# Minibinder variants against a nuclear transport factor 2 family protein

The target was a nuclear transport factor 2 family protein from *Pectinatus frisingensis*.

Target sequence: MTVTNGILNFVNKREIQDLVSRYILALDEKCFNNKIFETIFAAQAGVKLPSIDSACGDIDTIMNLHRTLLSQFESTHHMSSDLLVVFITSKEAAVRCNLSVIHRYNKVGKEKNGEEFLIVRDVLEGKVRQIGNKWYFFDVCIKVIYRQ

Starting binder: NPMTVEELKKLIKELADAMAAEAIEEYGDPENAKKFKEEIAAMLKEDLSPDELFDAFVRLVRQFVDRVENQ

A model of the two together, with the target as the first chain:
């Protein structure tokens, strides 16, 4: 069904782009609460973030991993680009995008690292699943390409 | 110039007709094609905002595909 699949792929890709945007916005706004994270992650998900051990678990587990990673920064600014979506099924996709992140260290982070800013270029690789007309991450891996 | 509601409805009808034809031609499923066109026609009679209309269309498309793939 060429027309039908074209419509669904277009809408689904747009919704997946929105998911990526809501995810990185939640990080920048420090929205570490279940109401927000339940709109971003499936009930069980795997996450691998830079410089910490990977985790697989419920929303609280995923949220706590992100909170721990970001605890050394006063503020962050995430920018995403070049989203690639490869559908595995009509309800499941592999995703990849570039991330550019500027972190400003808090007092503890400055003392530990000797710098005010950390600037990172990453690749986000994820797997997303459609549940009830909405898309969710069930796997996220963020790989560092370059640190400045 | 933004698309009017009437222009959006016309586009939705044209897409729905093409999608129904695909279900018949590729899946041999005239019953789901007929049901889908009836659902779209009913939706188009409602007094919906452009965003509501698009969201309703997407939901009907997803339900249609689920029926055709699971027959």
């Amino acid at each position: 069904m060429t027309v039908t699949n074209g419509i669904l792929n277009f809408v689904n890709k747009r919704e997946i782009q929105d998911l990526v945007s809501r995810y990185i916005l939640a990080l920048d706004e420090k929205c570490f609460n279940n109401k927000i994270f339940e709109t971003i992650f499936a009930a069980q998900a795997g996450v691998k973030l830079p410089s910490i051990d990977s985790a697989c678990g419920d929303i609280d587990t995923i949220m706590n991993l992100h909170r721990t990673l970001l605890s050394q920064f006063e503020s962050t600014h995430h920018m995403s680009s070049d989203l690639l979506v490869v559908f595995i099924t009509s309800k499941e996709a592999a995703v990849r995008c570039n991330l550019s992140v500027i972190h400003r260290y808090n007092k503890v982070g400055k003392e530990k690292n000797g710098e005010e800013f950390l600037i990172v270029r990453d690749v986000l690789e994820g797997k997303v699943r459609q549940i009830g007309n909405k898309w969710y991450f069930f796997d996220v891996c963020i790989k560092v390409i370059y640190r400045q | 110039n933004p698309m009017t509601v009437e222009e959006l409805k016309k586009l939705i009808k044209e897409l729905a007709d093409a999608m129904a034809a695909e279900a018949i031609e590729e899946y041999g499923d005239p019953e789901n094609a007929k049901k889908f066109k009836e659902e779209i026609a009913a939706m188009l009679k409602e007094d919906l905002s452009p965003d509501e209309l698009f969201d309703a269309f997407v939901r009907l498309v997803r339900q249609f595909v689920d029926r055709v793939e699971n027959q």

All structures and binding effects here were predicted by a model, and experiments might show otherwise.

## L15A and A18S

The L15A/A18S variant was predicted to bind worse than the starting design. In the binder's first helix, Leu15 had rested against target Ile7 and Ala18 against target Val3. The variant could not be placed reliably on the target, but a shorter side chain and a more polar one plausibly suited these hydrophobic partners less well.

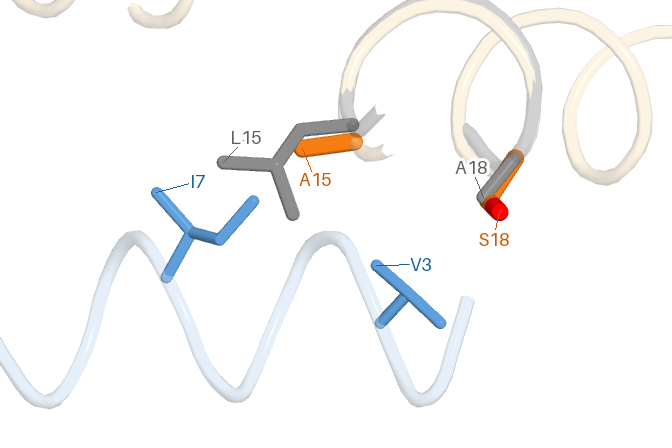
L15A and A18S near target Val3 and Ile7, with old side chains in gray, new ones in orange and target residues in blue. These views use one predicted model apiece and draw its polar contacts as dashes; some don't hold up in repeat predictions, and the text doesn't count them.

## M19D, E26L, R62E and E69G

Together, M19D, E26L, R62E and E69G were predicted to be highly damaging, and the binding mode became uncertain. Binder Arg62, in the third helix, had formed a hydrogen bond with target Asn12 and a salt bridge with target Glu15, which a glutamate might repel. M19D also put a charge where methionine had covered target Thr4 and Ile7.

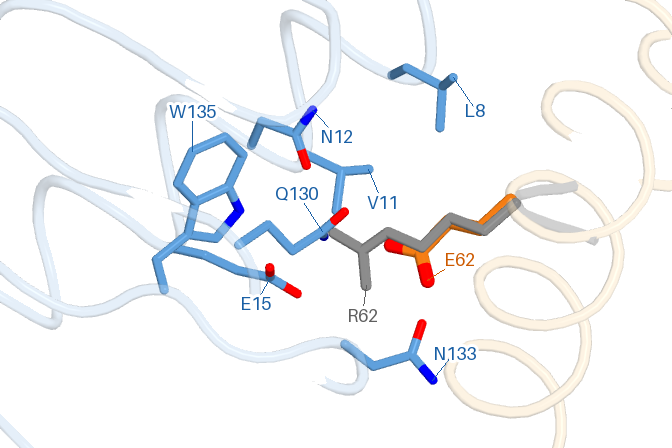
R62E, overlaid on the earlier pose, near target Asn12 and Glu15.

## E26M, V58F, R62Y and V65L

A variant carrying E26M, V58F, R62Y and V65L was predicted to bind more weakly, with no dependable pose. It lacked Arg62's charge and the Glu26 side chain that had hydrogen-bonded to the backbone of target Met1. The larger residues at 58 and 65 may also have crowded target Val11 and Leu8, which the valines had touched.

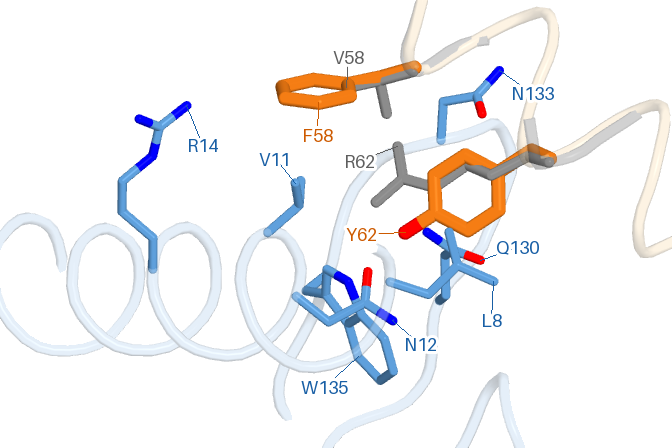
R62Y and V58F, overlaid on the earlier pose, near target Val11 and Asn12.

## L15W, E22K, R62N and D66S

With L15W, E22K, R62N and D66S, the binder was predicted to bind far worse. Binder Glu22 had hydrogen-bonded to the backbone of target Thr2, Val3 and Thr4, and to the Thr4 side chain. Lysine cannot accept such bonds. The salt bridges from Arg62 to target Glu15 and from Asp66 to target Lys91 were also forfeited, and no clear pose emerged.

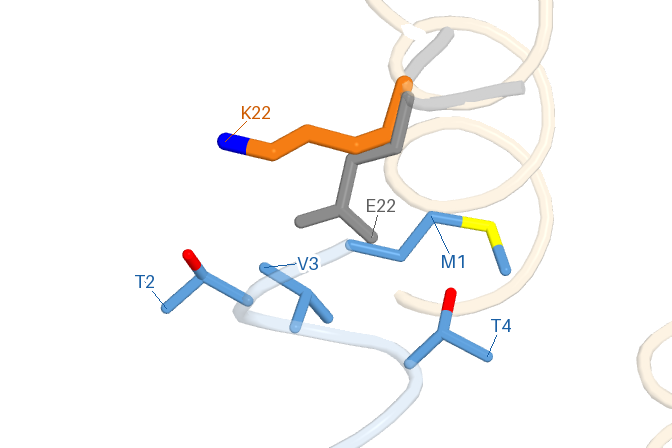
E22K, overlaid on the earlier pose, near target Thr2, Val3 and Thr4.

## F54L, R59Y, R62M and D66E

F54L, R59Y, R62M and D66E, all in the third helix, were jointly predicted to be very damaging. The new contacts could not be established. Methionine could not reproduce Arg62's polar interactions, and leucine offered target Val11 less surface than Phe54 had, so either may have contributed.

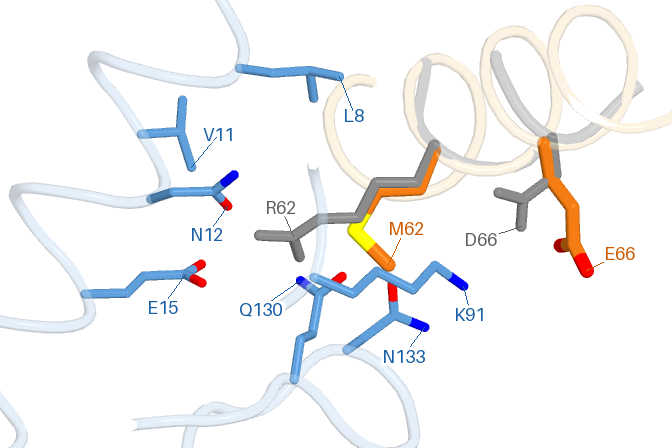
R62M and D66E, overlaid on the earlier pose, near target Asn12, Glu15 and Lys91.

## E22Y and A23V

The pair E22Y and A23V was predicted to bind much more weakly, and its position on the target was unresolved. Binder Ala23 had only grazed target Met1. The likelier cause was the loss of Glu22, whose carboxylate could accept several hydrogen bonds at the start of a target helix, where backbone NH groups are typically exposed.

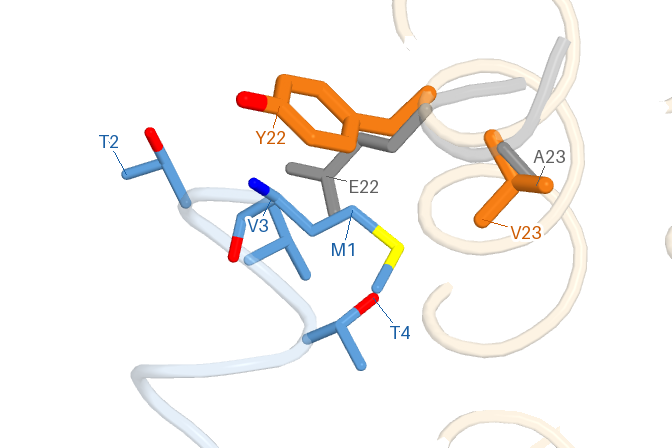
E22Y and A23V, overlaid on the earlier pose, near target Met1 through Thr4.

## R62N and F64S

Combining R62N with F64S gave a variant predicted to bind far worse, without a trustworthy pose. Asparagine is short and neutral, and probably could not replace arginine opposite target Glu15. Phe64 had made only marginal contact with target Thr4, although removing its ring might have loosened the binder's own fold.

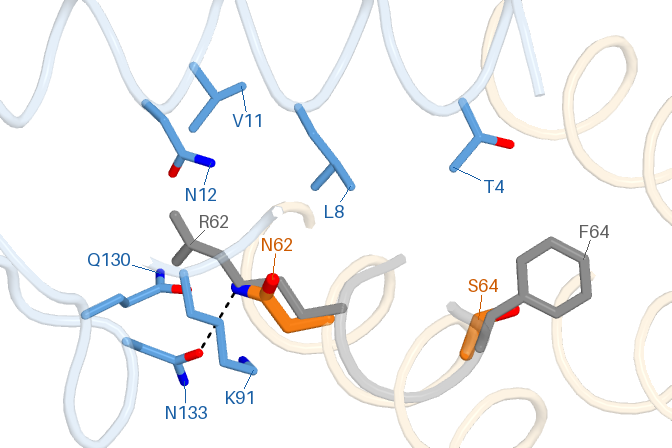
R62N and F64S near target Thr4, Leu8 and Asn12.

## L15D, R59Y, R62E and E69L

The mutations L15D, R59Y, R62E and E69L were predicted to be severely damaging as a set. No reliable complex was obtained. The two new acids were the likeliest causes, one replacing the hydrophobic partner of target Ile7 and the other the positive partner of target Glu15. Binder Arg59 and Glu69 had merely brushed target Asn133 and Ser90, respectively.

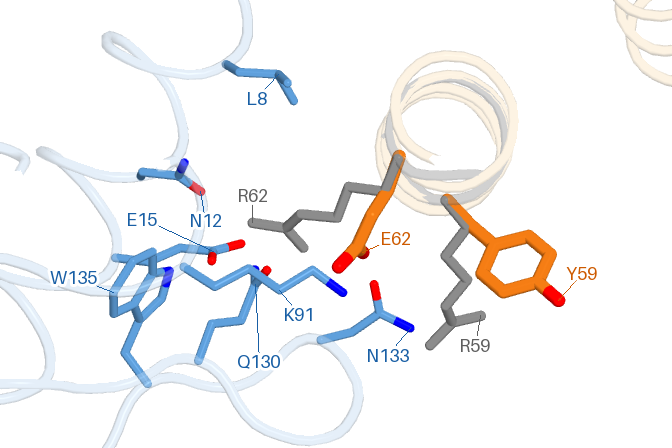
R62E and R59Y, overlaid on the earlier pose, near target Glu15 and Asn133.

## A18I and A23V

The A18I/A23V variant was predicted to bind better and became the best design so far. Binder Ile18 kept the contact with target Val3, while Val23 packed against target Met1, which alanine had scarcely reached. Binder Arg62 also gained contact with target Gln130, and Val65 with target Met1. Larger hydrophobic side chains probably covered the target's N-terminus more fully. The result also suggested that E22Y had been the problem in the earlier pairing with A23V.

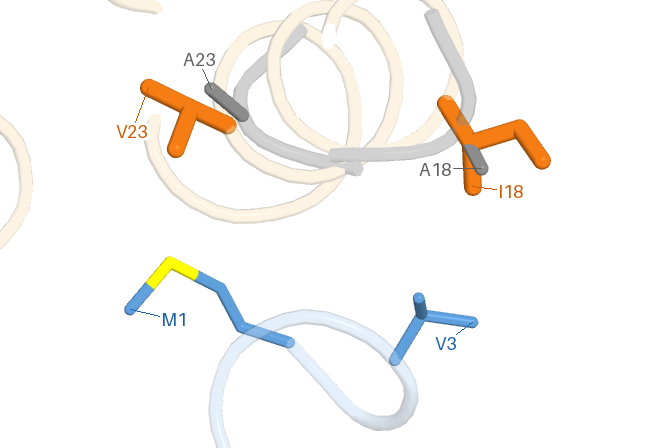
A18I and A23V near target Met1 and Val3.

## L15M, E22Y, E26T and R59K

Added to the new best design, L15M, E22Y, E26T and R59K were predicted to make it bind far more weakly. The pose was again uncertain. L15M and R59K were conservative, whereas the other two mutations removed both glutamates that had hydrogen-bonded to the target's N-terminal backbone, which probably mattered more.

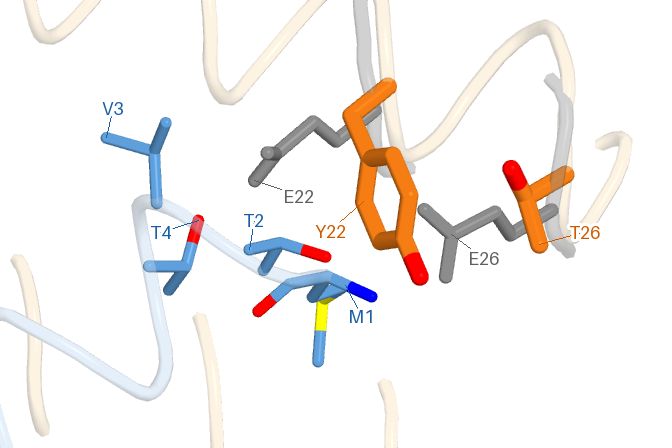
E22Y and E26T, overlaid on the earlier pose, near target Met1 through Thr4.

## M19I and Y27H

M19I with Y27H was predicted to be advantageous, and this variant became the best design so far. Binder Ile19 retained methionine's contact with target Thr4 but not with Ile7, and His27 only skimmed target Met1, against which tyrosine had packed. Binder Glu26 lost its hydrogen bond to Met1, and Val65 lost contact with target Met1 and Leu8. These losses did not explain the improvement.

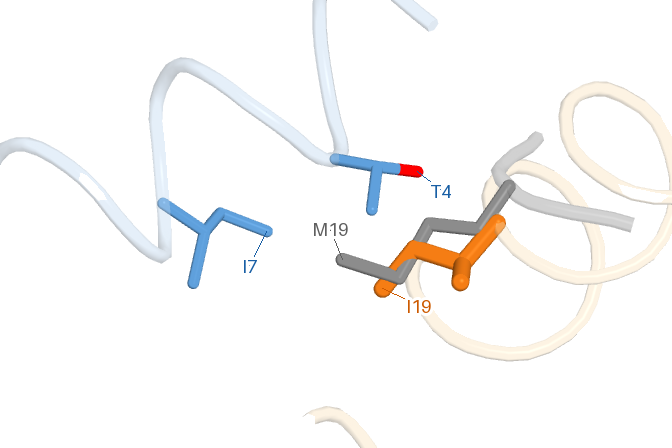
M19I near target Thr4 and Ile7.

## H27Y, S49T, L53A and V61I

The variant with H27Y, S49T, L53A and V61I was predicted to bind more tightly and was carried forward as the best design so far. The restored Tyr27 stayed at the fringe of target Met1. Binder positions 49, in a loop, and 53, in the third helix, made no lasting target contact before or after. Ile61 lay against target Leu8 as valine had, and its extra carbon may have improved the fit, but no mutation could be credited individually.

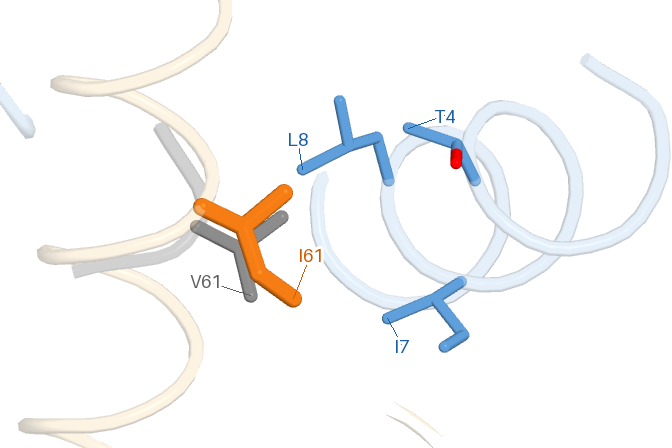
V61I near target Thr4, Ile7 and Leu8.

## E22G, E26R, V58T and D66N

Introducing E22G, E26R, V58T and D66N was predicted to be highly damaging and left no credible pose. Glycine had no side chain to continue Glu22's hydrogen bonds and tends to destabilize helices. The variant also put a polar group at the contact with target Val11 and neutralized the partner of target Lys91.

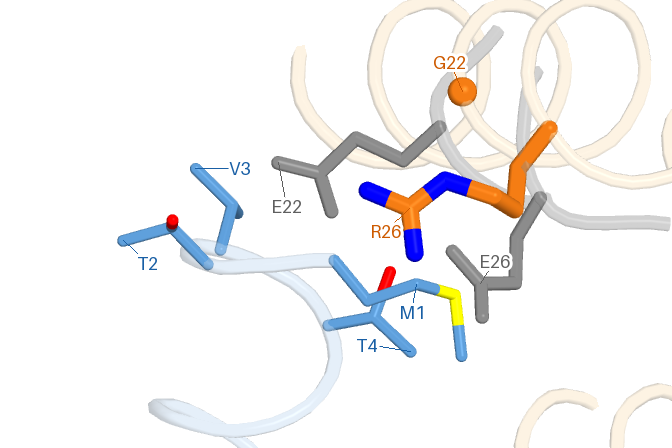
E22G and E26R, overlaid on the earlier pose, near target Met1 through Thr4.

## E22H and D66E

With E22H and D66E, the design was predicted to bind much worse and could not be positioned with confidence. D66E preserved the negative charge that had paired with target Lys91, though on a longer side chain. Histidine's inability to reproduce Glu22's hydrogen bonds to target Thr2, Val3 and Thr4 was the more probable explanation.

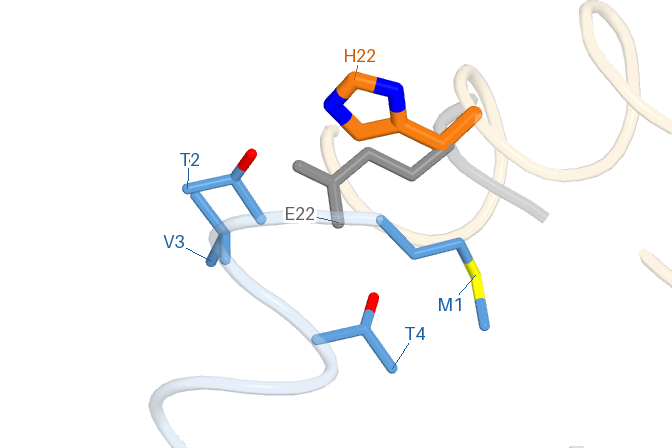
E22H, overlaid on the earlier pose, near target Thr2, Val3 and Thr4.

## L15Q and R62F

The L15Q/R62F variant was predicted to bind far more weakly, with an ill-defined pose. Both mutations appeared to mismatch the target's chemistry. Polar glutamine replaced the leucine beside hydrophobic target Ile7, and nonpolar phenylalanine replaced the arginine that had engaged target Asn12, Glu15 and Gln130.

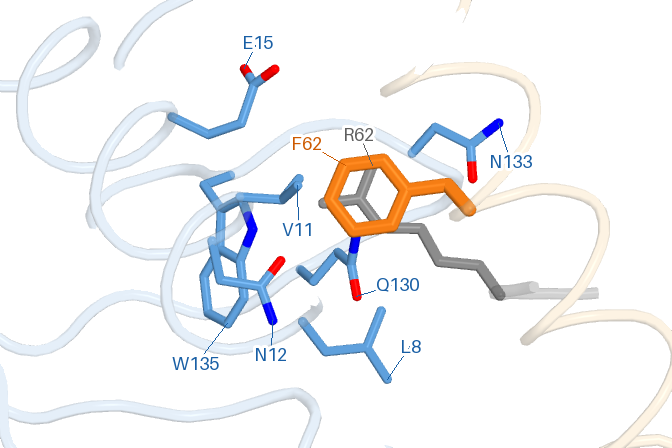
R62F near target Asn12, Glu15 and Gln130.

## R59H and D66Y

R59H and D66Y together were predicted to bind worse than the best design so far. Binder His59 formed a hydrogen bond with target Asn133, against which Arg59 had by then been resting. However, Tyr66 hardly reached target Lys91, and Arg62 lost contact with target Gln130. The new hydrogen bond apparently did not compensate for these changes, particularly the loss of Asp66's salt bridge.

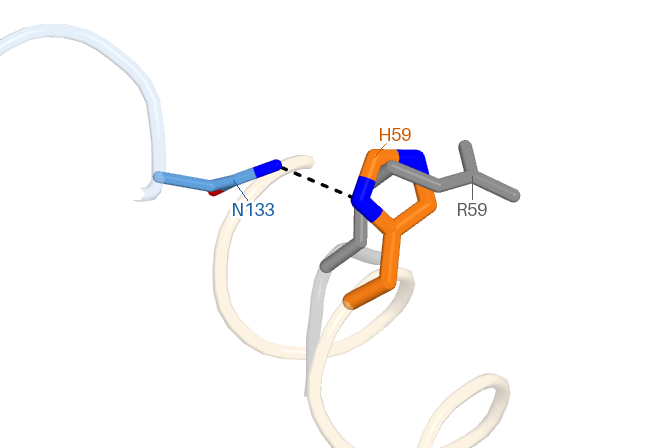
R59H near target Asn133.

## E22L and R62Y

The combination of E22L and R62Y was predicted to be severely damaging, and no convincing pose remained. Leucine could not hydrogen-bond to the target's N-terminal backbone, and tyrosine could not form a salt bridge with target Glu15. The variant thus probably lost polar anchors on both contacting helices.

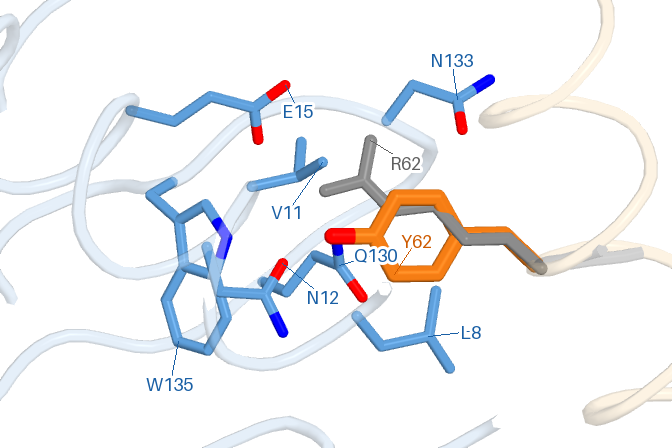
R62Y, overlaid on the earlier pose, near target Asn12, Glu15 and Gln130.

## Final design and target preferences

The best design overall carried A18I, M19I, A23V, S49T, L53A and V61I. It was predicted to bind far better than the starting design, with a confidently modelled interface.

Final binder: NPMTVEELKKLIKELADIIAAEVIEEYGDPENAKKFKEEIAAMLKEDLTPDEAFDAFVRLIRQFVDRVENQ

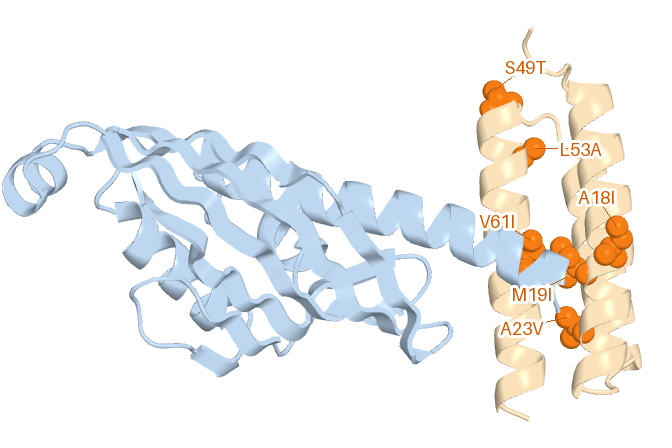
The final complex, with the target in pale blue, the binder in pale orange and side chains that differ from the start as orange spheres.

The predictions favored a glutamate at binder position 22, hydrogen-bonded to target Thr2, Val3 and Thr4, and an arginine at 62, engaging target Asn12 and Glu15. They also favored Asp66 opposite target Lys91. Every variant that replaced one of these three fared worse, although each carried other mutations too.

Around these anchors, the predictions favored hydrophobic side chains: binder Leu15 against target Ile7, Ile18 against Val3, Ile19 against Thr4, Val23 against Met1, Phe54 and Val58 against Val11, and Ile61 against Leu8. Improved variants featured modest aliphatic changes at 18, 19, 23 and 61. The results argued against polar or charged residues at the hydrophobic contacts, and against removing or reversing the charges at 22, 62 and 66.